An aspartate on a helix of the NIF system FeS cluster assembly NifU C-terminal domain-containing protein, from the Bacteroidota/Chlorobiota group, places a charge amid a largely nonpolar site. The binder facing it is an antibody Fv.

Target sequence: MSENVSMTAAKDPGLRVQVEAALDTLRPYLEADGGSVRLVEITEEMVVELELLGACETCPMSSMTLRAGIEQAVKRSVPQINRVEAVNV

Starting design: VH: EVQLVQSGAEVKKPGSSVKVSCKASGGTYNVLADSWVRQAPGQGLEWMGGIISKLEMINYAQKFQGRVTITADESTSTAYMELSSLRSEDTAVYYCARRFQQGDVTQYSWGQGTLVTVSS VL: NFMLTQPHSVSESPGKTVTISCTRSSGSIGSHYVYWYQQRPGSAPTTVIYLNDERPSGVPDRFSGSIDSSSNSASLTISGLKTEDEADYYCQSGEGPLTPPVFGGGTKLTVL

Predicted starting complex, target first:
Amino acid sequence: MSENVSMTAAKDPGLRVQVEAALDTLRPYLEADGGSVRLVEITEEMVVELELLGACETCPMSSMTLRAGIEQAVKRSVPQINRVEAVNV
Amino acid sequence: EVQLVQSGAEVKKPGSSVKVSCKASGGTYNVLADSWVRQAPGQGLEWMGGIISKLEMINYAQKFQGRVTITADESTSTAYMELSSLRSEDTAVYYCARRFQQGDVTQYSWGQGTLVTVSS
Amino acid sequence: NFMLTQPHSVSESPGKTVTISCTRSSGSIGSHYVYWYQQRPGSAPTTVIYLNDERPSGVPDRFSGSIDSSSNSASLTISGLKTEDEADYYCQSGEGPLTPPVFGGGTKLTVL
């Protein structure tokens, strides 16, 4: 599906690239614990929608803290982002 | 490569607190996670909690919730564990176990241990 | 909530091979990484296997780790057994705040 290529990137074509770069800085920290994330979409409301993978998906006690930690790190790098949500939790 | 040095042994009275430090040195690295593990005399290993500082994510074992505080100071590469309301059964060797990344290489290191003795 | 069960002790002669099991009580052994630690008396643990089957630098290749989904267990295998391998061995599932680790009870290895 090409929706990810054309959605909010049309309003800021570098936005997906910037968000992916921010997520790349976090992946070593997540992968060390057996988790990962996949960028699904950035909405018109500037919400980053992620799929949580591995340990990130299966650890419900830490999912709220994890989302908040990812959100804070992403917003530090890409201030236009309003929040981060997990679509598969 | 990365070496961990913990603070020295302590003797504490019941009801007091102890703060153990764990300093990392040896090149350039990212700290991926910090864990604290203790071992009572003659017993196995017991996880107390851990932190991923990059994500501001902290998780404590339920047994220690409310008594343990784990922090990390990125500027000094030092992790800390503070245990309050000490009891005699908290007598143990306390270890830091830290995960580092340098390039594509991940390192898993244990500190030398800190004996904490709680006695009246 | 799960447990990791290890034999209390194992023994074997120098030069032989020993396998220490680590059986998970519920959920899949493969859902989290397994780690193995060696601890000699009076010493801190050292990592001998991480990420199921990887060896840290300096750990001899006669140490190996494996996962067996059918028995829901992990194994540490030490071939060419040496007297210096006499130690306690602990398995661990998970490694940090996302996957709070569970330790096995430890196995005392005696080399006769």

All structures and outcomes here come from computation, and none from experiment. Numbering is sequential along each chain rather than by an antibody scheme, and binder residues are marked heavy or light.

That aspartate, target D33, initially meets CDR-L3, making backbone hydrogen bonds with light G96 and L98. CDR-H1 and CDR-H2 lie against target Y29 and its neighbours, while CDR-H3 reaches target P28 and A32. The starting design is the first running best.

## Candidate 1

Q: Does heavy V31Y + light E95D improve, impair or maintain predicted binding?

A: It likely impairs it. In the running best, heavy V31 only grazes target Y29, and light E95 rests against target D33. The candidate has no reliable pose, so contacts cannot show which mutation is responsible. Neither is kept.

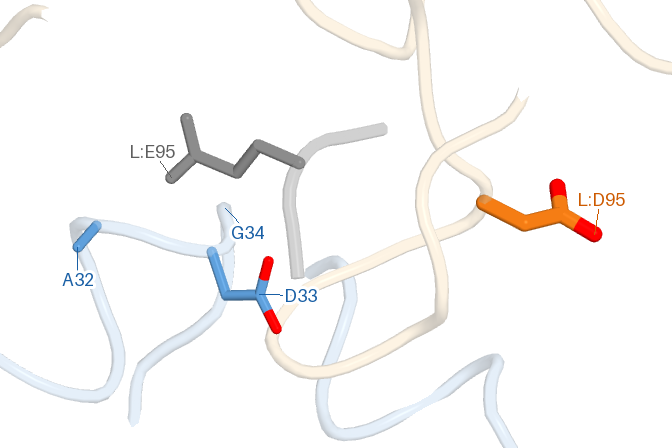
Light E95D, laid onto the earlier pose near target A32, D33 and G34, with the old side chain gray, the new one orange and the target's residues blue. The close-ups each come from a single predicted structure, whose polar contacts are dashed; the text goes by what most predictions agree on, which may be fewer bonds.

## Candidate 2

Q: Is heavy L55Y + heavy E56D worth pursuing for binding?

A: No, it is predicted to bind far worse. In CDR-H2, heavy L55 sits against target L26 and G69, while heavy E56 skims target T65 and R76. A tyrosine may be too large for the leucine's place, but the mutations come together and yield no dependable pose.

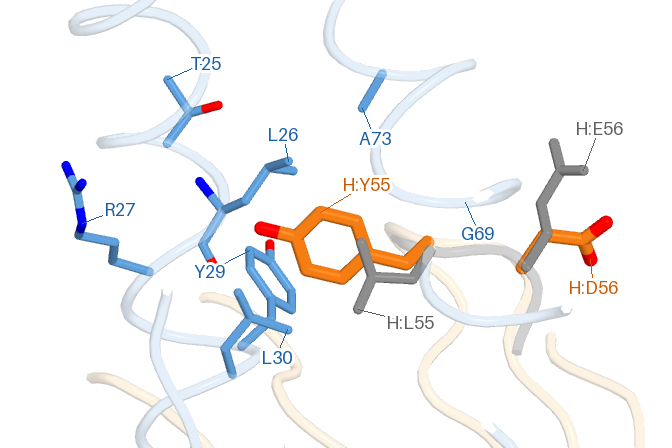
Heavy L55Y + heavy E56D, laid onto the earlier pose near target L26, Y29, L30 and G69.

## Candidate 3

Q: What is the verdict on heavy R99Y: tighter, looser or the same?

A: Much looser, by prediction. Heavy R99, in CDR-H3, hydrogen-bonds to the backbone of target A32. The tyrosine variant cannot be placed with confidence, so this candidate alone does not separate the cost of losing arginine from that of adding a rigid ring.

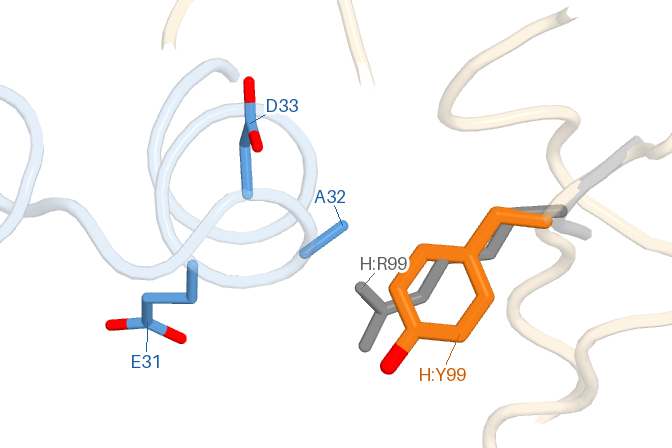
Heavy R99Y beside target E31, A32 and D33.

## Candidate 4

Q: Is heavy A33I + light L98I a gain or a loss for binding?

A: A predicted gain, and both mutations enter the running best. Heavy A33, in CDR-H1, has no steady contact, whereas the larger isoleucine reaches target A32 and D33. Light I98 keeps the leucine's backbone hydrogen bond and packing with target D33, but trades target L66 for A55 and C56. Heavy Q101 leaves target P28. Closer packing around the aspartate may explain the gain, though the pair shares the credit.

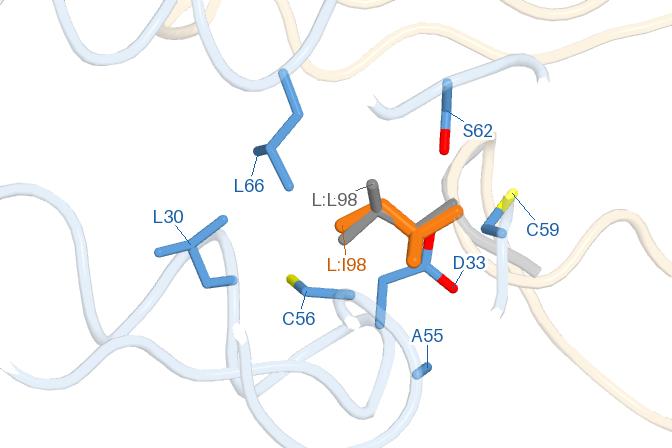
Light L98I among target D33, A55, C56 and L66.

## Candidate 5

Q: Relative to the running best, would light I98L be expected to raise or lower binding?

A: Lower it sharply, most likely. Leucine retains the backbone hydrogen bond but stops packing against target D33, A55 and C56. The pose shifts: light Y35 and P97 find contacts, while heavy I33 loses target A32 and D33, and heavy L32 loses target A32. This reversal isolates light I98, which stays. The two side chains are isomers, so branching near the backbone seems to matter, at least alongside heavy I33.

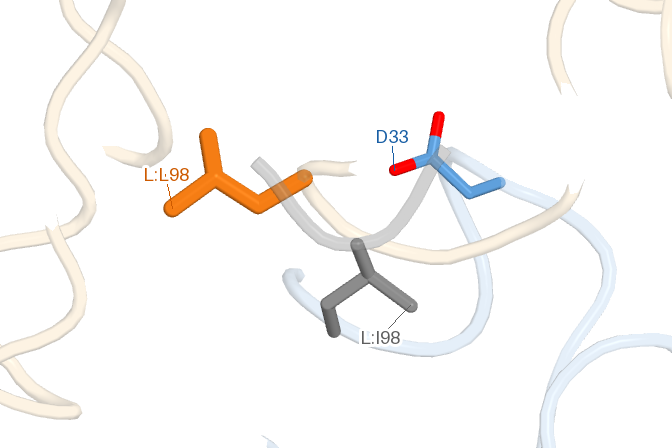
Light I98L beside target D33, with the old binder laid onto the new pose.

## Candidate 6

Q: Estimate whether heavy M57L improves, impairs or maintains binding.

A: It is expected to improve binding and is carried forward. This CDR-H2 position keeps target T65 and L66 and exchanges the polar S62 for M61. Elsewhere, heavy I52 reaches target D33, heavy E56 forms a salt bridge with target R76, and light P100 meets target P60. The shorter, less flexible leucine may seat the loop better on this mostly nonpolar patch.

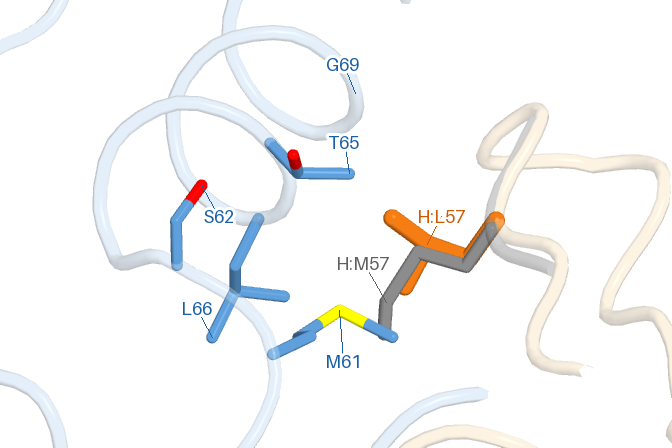
Heavy M57L with target M61, S62, T65 and L66.

## Candidate 7

Q: Does heavy L32Y + heavy L55Y merit pursuing?

A: No, its computed binding is far worse. In the running best, heavy L32 touches target Y29 and A32, and heavy L55 now nestles among target L26, L30 and I70. Large rings with polar tips may fit these surfaces poorly, but no trustworthy pose shows whether one or both are at fault.

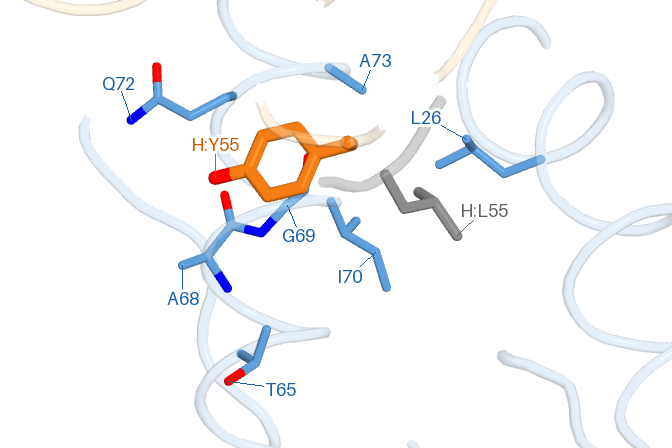
Heavy L55Y near target L26, G69, I70 and A73.

## Candidate 8

Q: Give a verdict on heavy L57I: tighter, looser or the same binding?

A: Looser, as modelled, so leucine stays. Isoleucine holds target M61 and L66 but gives up T65. Heavy I52 also loses target D33, and heavy L55 loses target I70. Since leucine outranks both methionine and isoleucine here, shape appears to count beyond simple hydrophobicity.

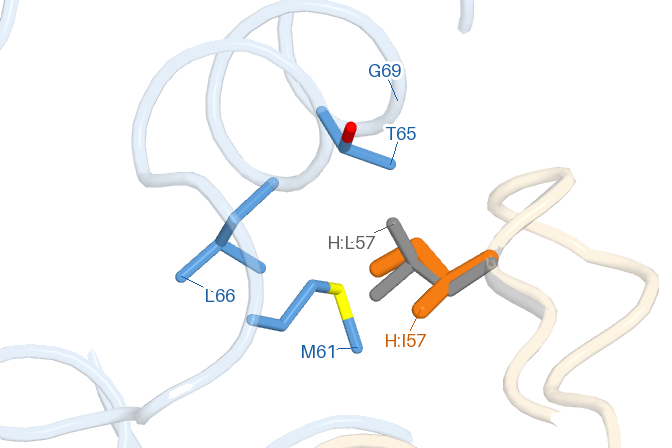
Heavy L57I with target M61, T65, L66 and G69.

## Candidate 9

Q: In your view, is heavy N30T + light E95V a gain or a loss?

A: A computed gain, and this candidate becomes the running best. Heavy N30 only brushes target Y29, whereas threonine settles against it. Light E95 by now has just glancing contact with target A32 and D33, and valine packs against D33. Threonine offers a methyl group to an aromatic ring, and valine removes a negative charge near another. Either could account for the result.

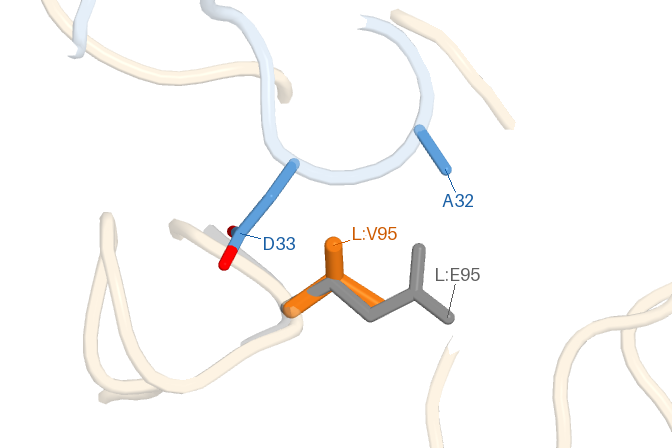
Light E95V beside target A32 and D33.

## Candidate 10

Q: Would heavy L32F be expected to raise or lower binding against the running best?

A: Lower it greatly, most likely. Phenylalanine touches target P28, Y29 and A32, just as leucine does. The losses lie in CDR-H2, where heavy I52 parts from target D33 and heavy L57 from target M61. The ring may prop the heavy chain away from the target while keeping its own contacts.

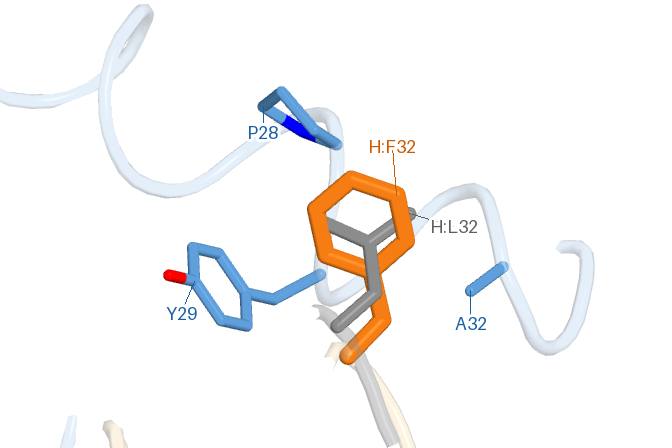
Heavy L32F against target P28, Y29 and A32.

## Candidate 11

Q: Is light I98Y likely to improve, impair or maintain binding?

A: It impairs predicted binding. Isoleucine covers target D33, A55, C56 and C59. Tyrosine lies against target L30, D33, C56 and L66, bonds to the backbone of target L30 and G35, and moves the backbone hydrogen bond from target D33 to S62. Other residues gain contacts too, but heavy I52, L55 and L57 lose target D33, L30 and M61, respectively. The new hydrogen bonds apparently do not repay the disturbed packing.

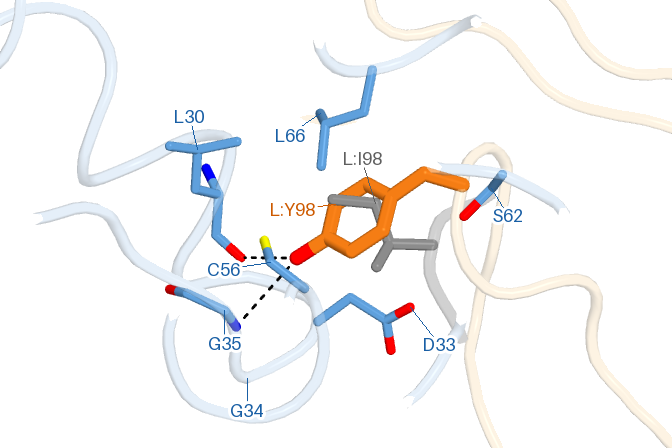
Light I98Y among target L30, D33, G35, C56, S62 and L66.

## Candidate 12

Q: Is heavy L55M + light P97V worth taking further?

A: No, it is modelled to bind much more weakly. Methionine keeps target L26, L30 and I70 and adds G69. Light P97 hardly reaches target D33 and M61, while valine makes a backbone hydrogen bond to D33. Despite further gains in CDR-H2, heavy T30, L32 and I33 lose target Y29, A32 and D33, respectively. Both mutations add flexibility, and either might unsettle the fit of CDR-H1.

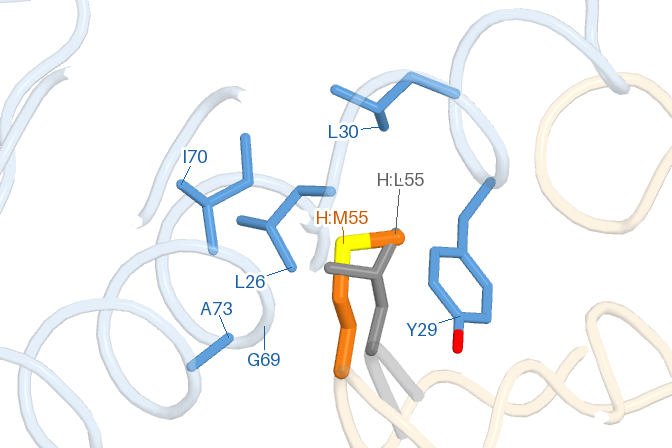
Heavy L55M with target L26, L30, G69 and I70.

## Candidate 13

Q: Tighter, looser or the same with heavy I33V + light I98T?

A: Far looser, by prediction. The shorter heavy V33 keeps target A32 but misses D33. Light T98 adds hydrogen bonds to target D33 and S62 and touches L66, yet abandons A55, C56 and C59. Light G96 also loses its bond to target D33. Reduced nonpolar packing is a plausible cause, although neither mutation is tested alone.

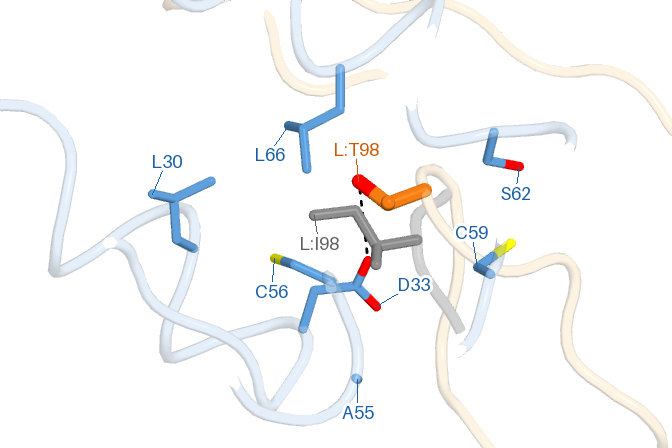
Light I98T among target D33, A55, C56, C59, S62 and L66.

## Candidate 14

Q: Would you call heavy T30M + heavy I52W a gain or a loss?

A: A large predicted loss. Heavy M30 still meets target Y29, and heavy W52 adds target L30 to the isoleucine's Y29 and D33. Meanwhile, heavy I33, L55 and L57 lose target D33, L30 and M61, respectively. Tryptophan may crowd out its neighbours, though methionine could contribute to the loss.

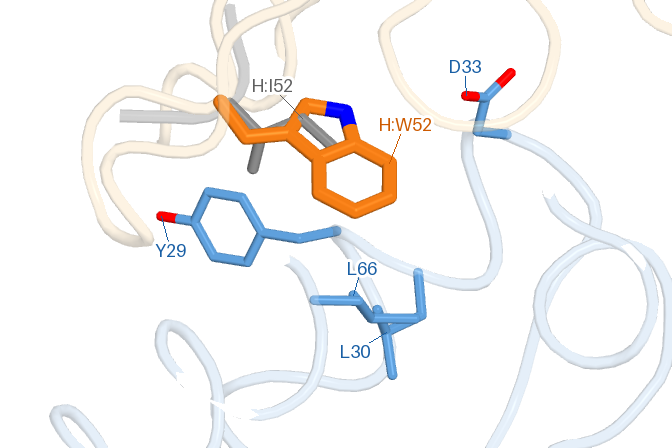
Heavy I52W with target Y29, L30, D33 and L66.

## Candidate 15

Q: Relative to the running best, should heavy R99S raise or lower binding?

A: Neither; predicted binding is about the same, and the running best keeps arginine. Serine gives up the hydrogen bond and packing with target A32, leaving only a faint touch. Those contacts therefore seem dispensable, which suggests that heavy R99Y suffers from its bulky ring more than from the missing arginine.

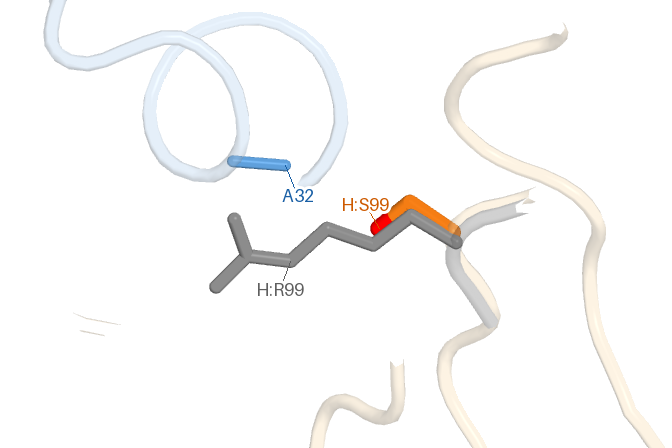
Heavy R99S beside target A32.

## Candidate 16

Q: Estimate whether light G96R improves, impairs or maintains binding.

A: It is expected to impair binding severely. Arginine preserves the backbone hydrogen bond to target D33 but adds no contact of its own. Light I98 trades target A55 for S62 and heavy L55 gains target G69, while heavy T30 and L57 lose target Y29 and M61, respectively. Glycine's small size or backbone freedom may be what lets CDR-L3 sit well.

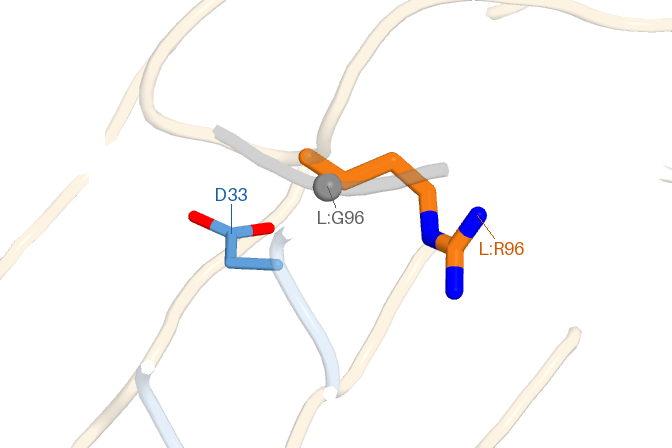
Light G96R beside target D33.

## Candidate 17

Q: Is heavy L32I + heavy L57I worth pursuing for binding?

A: No, it is predicted to bind far worse. Heavy I32 keeps target Y29 but loses P28 and A32, and heavy I57 loses target M61. CDR-L3 gains backbone hydrogen bonds, but heavy T30 leaves target Y29, and heavy I33 and I52 leave target D33. Heavy L57I is already unfavourable alone in an earlier background, so the share due to heavy L32I is uncertain.

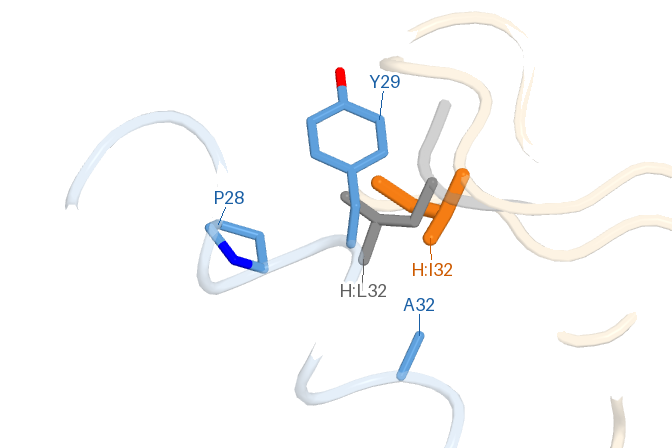
Heavy L32I with target P28, Y29 and A32.

## The overall best and its interface

Candidate 9 ranks highest, with predicted binding far better than the start and a confidently modelled interface. It carries heavy N30T + A33I + M57L and light E95V + L98I.

Final design: VH: EVQLVQSGAEVKKPGSSVKVSCKASGGTYTVLIDSWVRQAPGQGLEWMGGIISKLELINYAQKFQGRVTITADESTSTAYMELSSLRSEDTAVYYCARRFQQGDVTQYSWGQGTLVTVSS VL: NFMLTQPHSVSESPGKTVTISCTRSSGSIGSHYVYWYQQRPGSAPTTVIYLNDERPSGVPDRFSGSIDSSSNSASLTISGLKTEDEADYYCQSGVGPITPPVFGGGTKLTVL

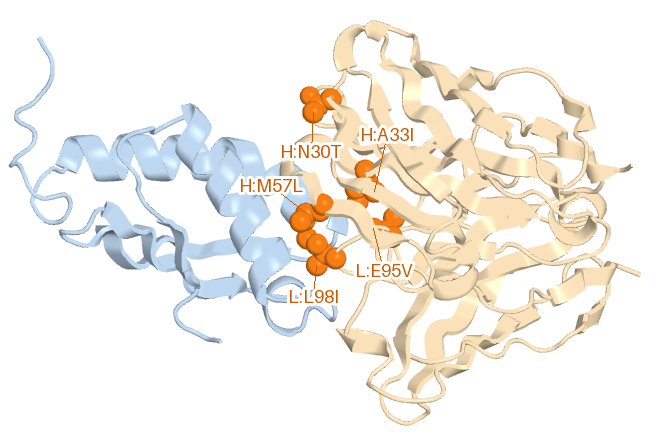
The whole final complex, with the target pale blue, the binder pale orange and the side chains that differ from the start as orange spheres.

The predictions favour surrounding target D33 with hydrogen bonds from CDR-L3 and with compact, uncharged side chains. Light G96, I98 and T99 supply the bonds, while light V95 and heavy I33 and I52 pack around the aspartate. Light 96 does better as glycine than as arginine. Light 98 does best as isoleucine, which also reaches target A55, C56 and C59.

On the nonpolar surfaces nearby, they favour leucines: heavy L32 against target P28, Y29 and A32, heavy L55 against target L26, L30 and I70, and heavy L57 against target M61, T65 and L66. Heavy T30 and K54 help cover target Y29. The case for heavy T30, I33, I52 and L55 and light V95 rests on paired mutations and is less certain. Heavy 99 accepts either arginine or serine.

The predictions disfavour adding aromatic bulk, since every candidate that does so ranks lower, and treating leucine and isoleucine as interchangeable. They also warn against buying extra contacts at one residue with its neighbours' packing. The favoured binder has side chains sized so that CDR-H1, CDR-H2 and CDR-L3 can all rest on the target at once.